# Fitting a nanobody to a bleomycin resistance protein

How can one binder suit a surface that mixes aromatic rings, exposed backbone and charged side chains? Rings favor nonpolar neighbors, while polar groups need partners to replace the water they lose. This is the problem posed by a site on the bleomycin resistance protein from a Rhodobiaceae bacterium.

Target sequence: MSLTPTLRYGATMVPVRDVARSVDFYVLTLGFTVVFQAEDNSVANVHRGPVHIHLQACDDEDVLKVTAENIAVYIEVDGLDALWLEFSPRLSKLPQGSVRPPFDQPYGMREFHVKDLDGMLMFFGEEIAG

Starting nanobody: QVQLVESGGGLVQPGGSLRLSCAASGSVFNILVMGWYRQAPGEQRESVASMMDNGRTHYADSVKGRFTISRDNAKNTVALQMNSLKPEDTAVYYCHAHIILGGDLNEYWGQGTQVTVSS

All structures and outcomes here come from computed models of the interface, not from measurements. Residues are numbered sequentially along each chain, not by an antibody scheme. Each round edits the parent sequence, the best nanobody so far; CDR1, CDR2 and CDR3 are its binding loops.

## Round 1

Problem: What do R56K in CDR2 and H98F and D104Q in CDR3 do?

Solution: Predicted binding is stronger, and all three edits carry forward. Lys56 keeps arginine's salt bridges to target Glu76 and Glu127 but leaves Met109. Phe98 retains target Tyr107 and adds Pro106, a suitable partner for a nonpolar ring. Gln104 gives up a salt bridge to target Lys115 and only brushes Leu121. Better packing may outweigh that loss, though no edit is isolated.

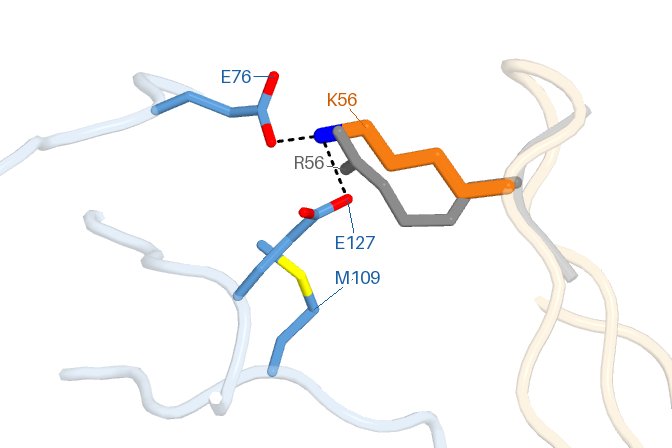
R56K beside target Glu76, Met109 and Glu127, with the old side chain gray, the new one orange and target residues blue. Only one of the repeated predictions is pictured each time, with dashes for its possible hydrogen bonds; the text counts only contacts that most of the models share.

## Round 2

Problem: How does the nanobody respond to F29D in CDR1 and G103A in CDR3?

Solution: Computed binding goes down. Phe29 rests against target Asn70, whereas Asp29 finds no lasting partner. Ala103 preserves glycine's backbone hydrogen bonds to target Glu69 and Lys115, so losing the ring is the more visible cost.

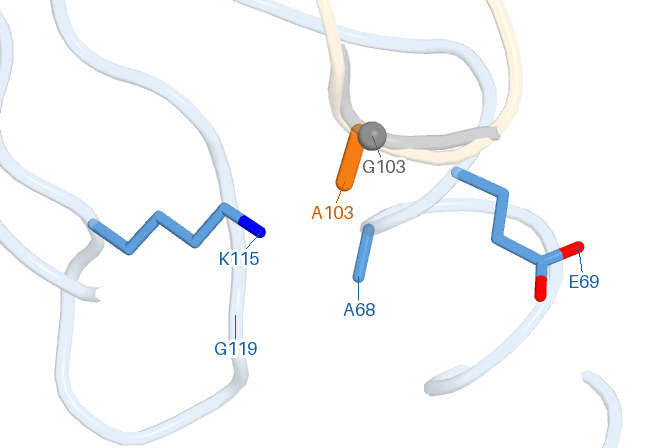
G103A near target Ala68, Glu69 and Lys115.

## Round 3

Problem: What follows from N30S in CDR1 and L105I in CDR3?

Solution: The variant scores below the parent sequence. Asn30 hydrogen-bonds to the backbone of target Asn70, which the shorter serine may be unable to reach. Ile105 meets target Phe123 as leucine does, but the binder's framework Tyr37 loses target Pro106.

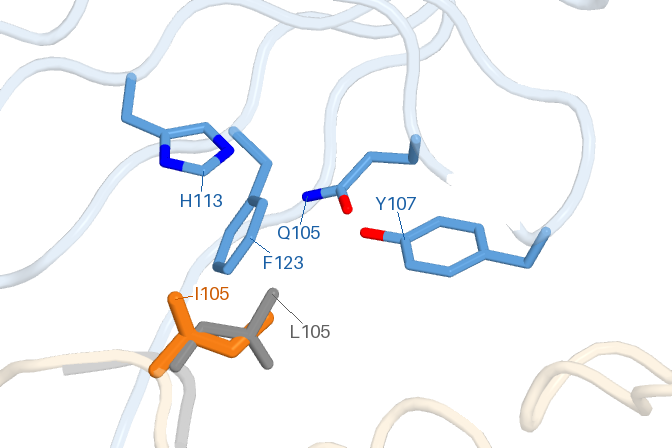
L105I near target Tyr107 and Phe123.

## Round 4

Problem: What happens with F98E and G103K, both in CDR3?

Solution: Predicted binding is much weaker. The model cannot place this variant reliably, so its contacts are unknown. Glutamate replaces the ring against target Pro106 and Tyr107 with a charge, while lysine adds bulk and positive charge near target Lys115. Either could be costly.

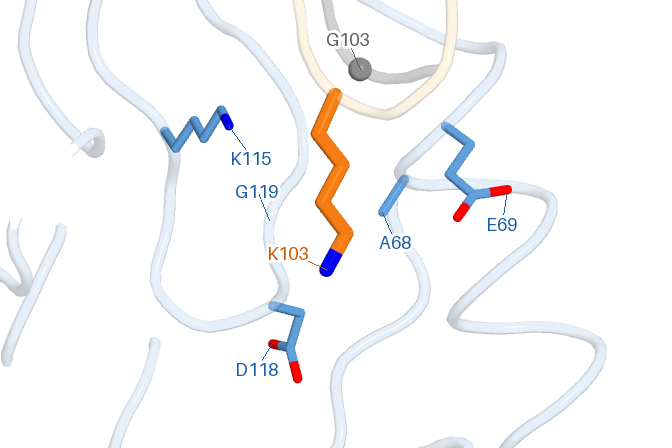
G103K near target Glu69, Lys115 and Asp118.

## Round 5

Problem: How do S50V and H58S in CDR2 fare with L101N in CDR3?

Solution: Predicted binding is weaker. His58 lies against target Tyr107 and Gly108 and hydrogen-bonds to the Pro106 backbone; serine loses all of this, a plausible cause. Val50 keeps target Tyr107, and Asn101, like leucine, remains peripheral. Binder Tyr37 and Ile100 also lose target Pro106 and Ala72, respectively.

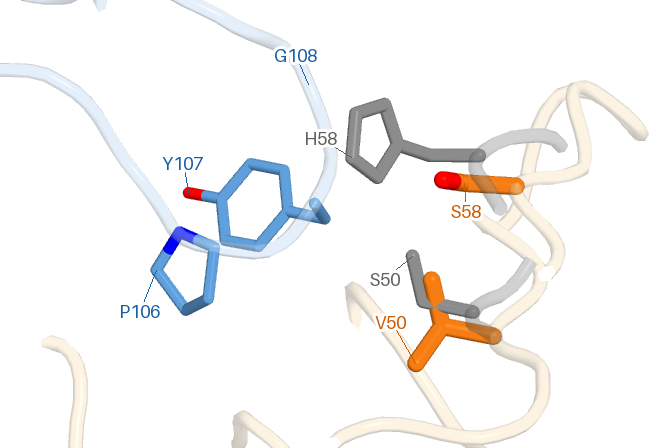
H58S and S50V beside target Pro106, Tyr107 and Gly108.

## Round 6

Problem: What is the effect of L32E in CDR1 with F98W in CDR3?

Solution: Computed binding drops sharply, and no dependable structure emerges. Leu32 sits against target Tyr74 and Phe123, where burying a carboxylate is probably expensive. Tryptophan may also crowd the space Phe98 fills beside target Pro106 and Tyr107.

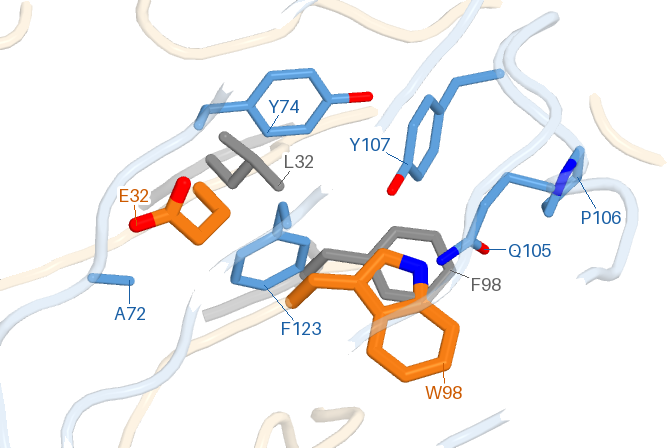
F98W and L32E among target Tyr74, Pro106, Tyr107 and Phe123.

## Round 7

Problem: Where do V33P in CDR1 and H58Y in CDR2 lead?

Solution: The pair scores far below the parent sequence, with no trustworthy binding arrangement. Both original residues touch target Tyr107. Proline may distort the binder's backbone, and tyrosine may not reproduce histidine's hydrogen bond to target Pro106.

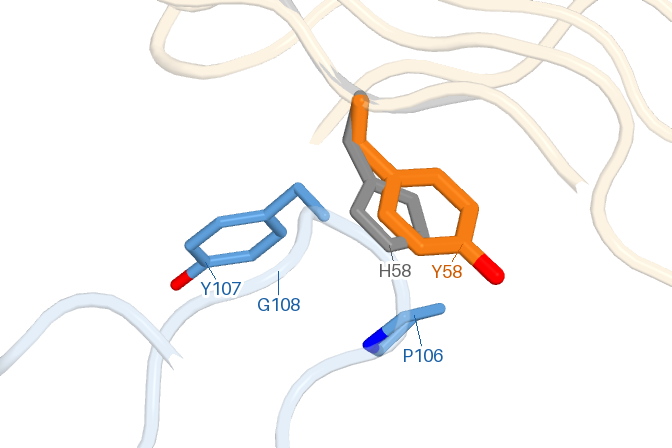
H58Y, laid onto the earlier design's pose, near target Pro106, Tyr107 and Gly108.

## Round 8

Problem: What comes of two leucines, V33L in CDR1 and F98L in CDR3?

Solution: Predicted binding is far weaker, and the placement is uncertain. Val33 and Phe98 both contact target Tyr107. Since the replacements remain nonpolar, shape probably matters: leucine is longer than valine and lacks phenylalanine's flat face.

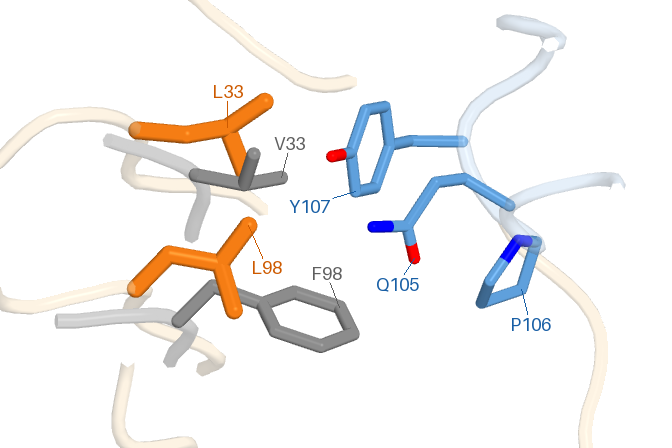
F98L and V33L near target Gln105, Pro106 and Tyr107.

## Round 9

Problem: How do V33Y in CDR1 and L105R in CDR3 affect the design?

Solution: Computed binding falls steeply, leaving no reliable complex to inspect. Tyrosine may overfill valine's place against target Tyr107, while arginine brings charge to leucine's nonpolar contact with target Phe123.

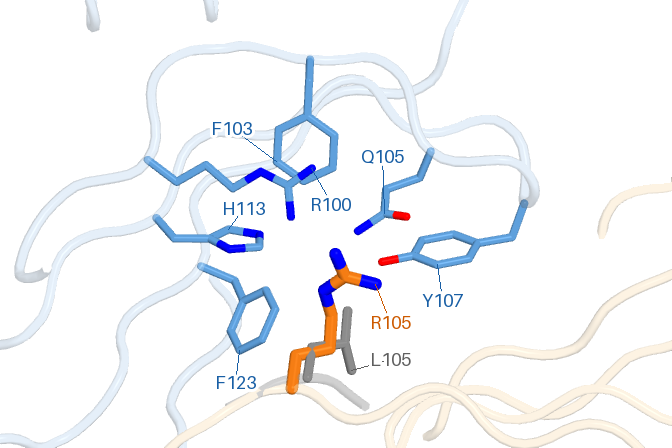
L105R near target Arg100, Tyr107 and Phe123.

## Round 10

Problem: What results from F98H, I100L and L105F, all in CDR3?

Solution: This design scores far below the parent sequence. His98 keeps target Tyr107 but loses Pro106, reversing the contact gained in round 1. Leu100 keeps target Ala72 but trades Phe123 for Asn70 and Ile71, while Phe105 still meets target Phe123. Poorer coverage of the target's rings may contribute.

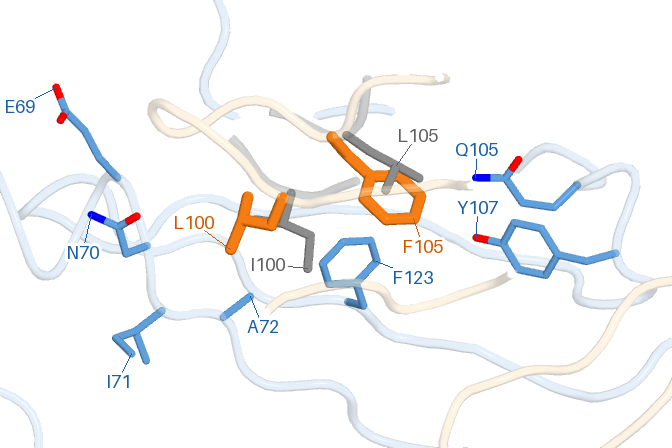
I100L and L105F near target Asn70, Ile71, Ala72 and Phe123.

## Round 11

Problem: What does F29V in CDR1 do alongside S50D and M52T in CDR2?

Solution: Predicted binding is much weaker, and the model settles on no convincing arrangement. Threonine is probably too short to span target Tyr74, Tyr107 and Met109 as Met52 does. Asp50 introduces charge where serine meets target Tyr107, and Val29 removes the ring beside target Asn70.

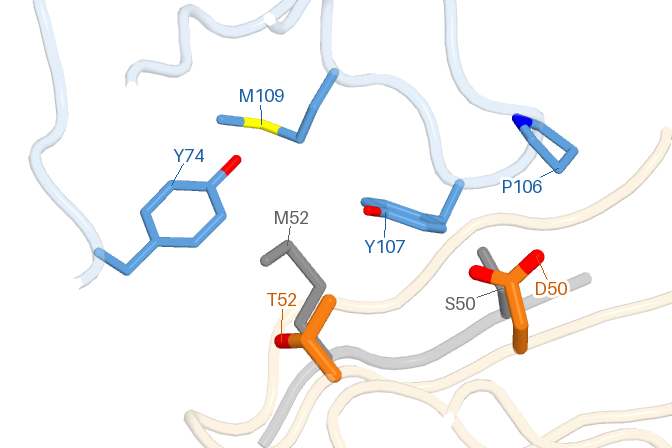
M52T and S50D near target Tyr74, Tyr107 and Met109.

## Round 12

Problem: How do N54S in CDR2 and L101R in CDR3 turn out?

Solution: Computed binding goes up, and both edits join the parent sequence. Neither residue at 54 holds a steady target contact. Leu101 grazes target Glu69 and Asn70; arginine grazes only Glu69. Binder Ile100 gains target Asn70, while binder Tyr37 loses Pro106. Attraction between arginine and glutamate is conceivable, but no salt bridge appears, and the contacts do not clearly explain the gain.

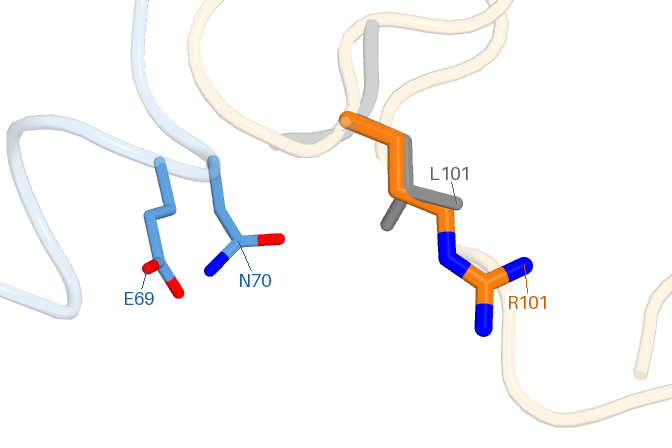
L101R beside target Glu69 and Asn70.

## Round 13

Problem: What happens when S50F and M52W in CDR2 accompany G103D in CDR3?

Solution: Predicted binding is far weaker. Asp103 gains a salt bridge to target Lys115 but loses glycine's backbone hydrogen bonds. Phe50 adds target Pro106, which binder Tyr37 also regains, and Trp52 keeps methionine's partners. However, binder Leu32 loses target Tyr74, Lys56 packs less against target Glu127, and His58 loses its hydrogen bond. The larger rings may displace their neighbors.

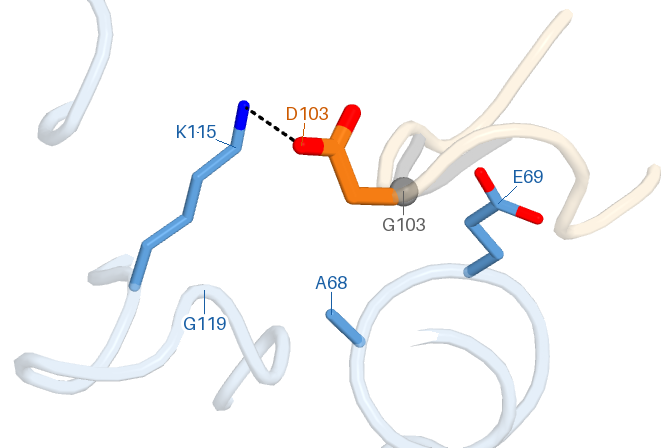
G103D near target Ala68, Glu69 and Lys115.

## Round 14

Problem: What do two tyrosines, K56Y in CDR2 and G103Y in CDR3, bring?

Solution: The variant scores far below the parent sequence and cannot be positioned with confidence. Neutral tyrosine cannot replace lysine's salt bridges to target Glu76 and Glu127. At 103, a ring may obstruct the close backbone approach to target Glu69.

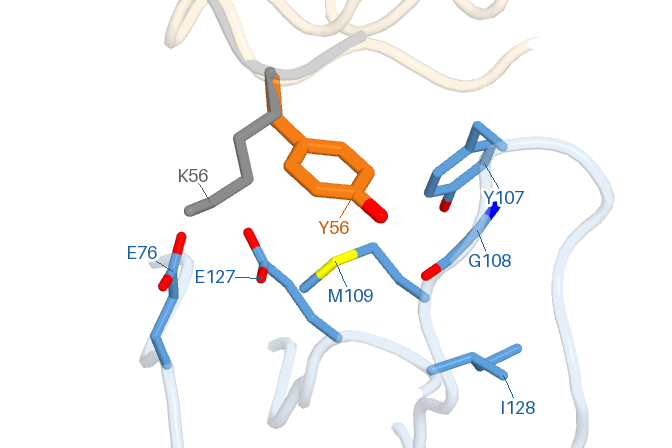
K56Y, laid onto the earlier design's pose, near target Glu76, Met109 and Glu127.

## Round 15

Problem: How do L32I, H58Y and F98L, one in each loop, combine?

Solution: Computed binding goes down a long way. Ile32 loses target Tyr74 and Phe123, suggesting that even the position of a branch matters. Tyr58 keeps target Tyr107 and Gly108 but loses the hydrogen bond to Pro106. Leu98 retains only target Tyr107.

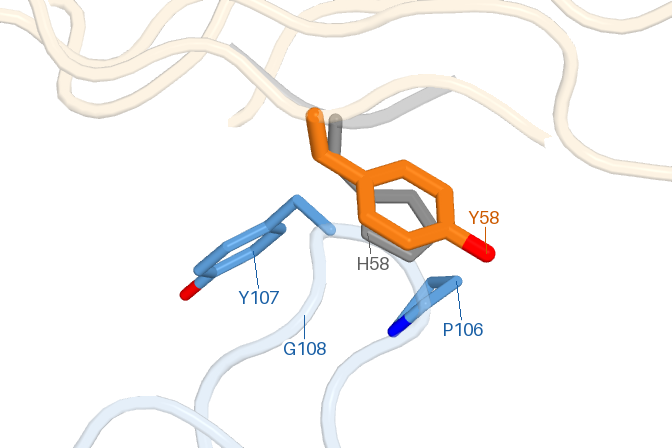
H58Y beside target Pro106, Tyr107 and Gly108.

## Round 16

Problem: What is the outcome of L32Y in CDR1 with R101K in CDR3?

Solution: Predicted binding is much weaker. Tyr32 keeps target Tyr74, adds Tyr107 and hydrogen-bonds to Glu111, but abandons Phe123. Lys101 grazes target Glu69 much as arginine does. The new contacts may not repay the lost packing, though neither edit is tested alone.

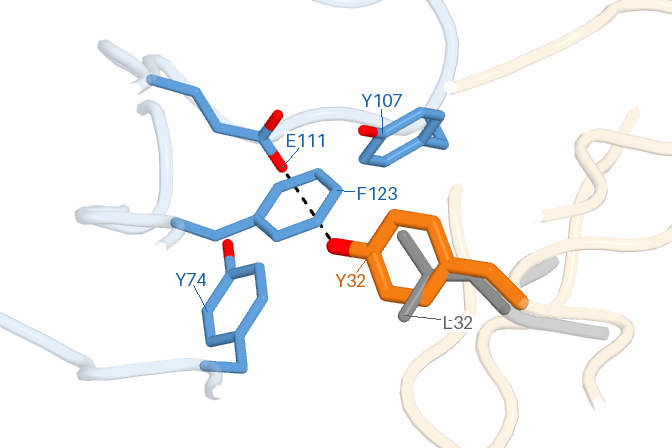
L32Y among target Tyr74, Tyr107, Glu111 and Phe123.

## What this target wants from a binder

The best design comes from round 12 and carries N54S, R56K, H98F, L101R and D104Q. It scores far above the starting nanobody, and its predicted interface is moderately confident.

Final nanobody: QVQLVESGGGLVQPGGSLRLSCAASGSVFNILVMGWYRQAPGEQRESVASMMDSGKTHYADSVKGRFTISRDNAKNTVALQMNSLKPEDTAVYYCHAFIIRGGQLNEYWGQGTQVTVSS

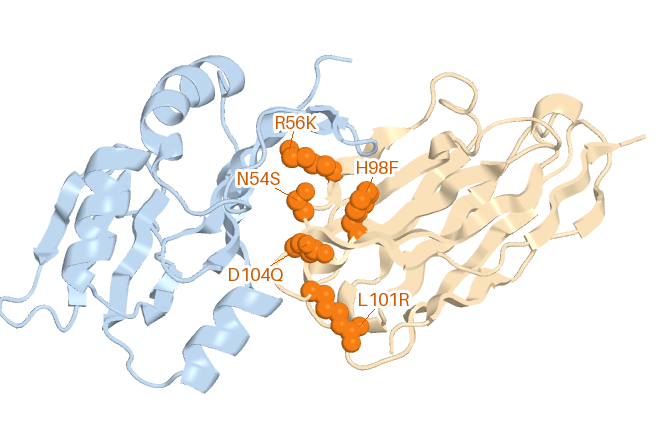
The whole final complex, with the target pale blue, the binder pale orange and side chains that differ from the start as orange spheres.

Because edits come in groups, individual preferences remain inferences. The predictions favor closely fitted, uncharged side chains around the target's rings. Binder Val33, Ser50, Met52, His58 and Phe98 surround target Tyr107, with Phe98 also covering Pro106. Binder Leu32, Ile100 and Leu105 meet target Phe123, and Leu32 and Met52 share Tyr74.

Around this core, the predictions favor a positive residue at binder position 56 for target Glu76 and Glu127, and binder Gly102 and Gly103 for backbone pairing with target Glu69. Binder Asn30 and His58 supply hydrogen bonds to the target's backbone, while binder Phe29 ends up against target Ile71.

The predictions argue against adding charge to the aromatic patch, enlarging its partners or placing bulk at binder position 103. Even similar nonpolar side chains appear not to be interchangeable, and a new salt bridge or hydrogen bond may not compensate for disturbed packing.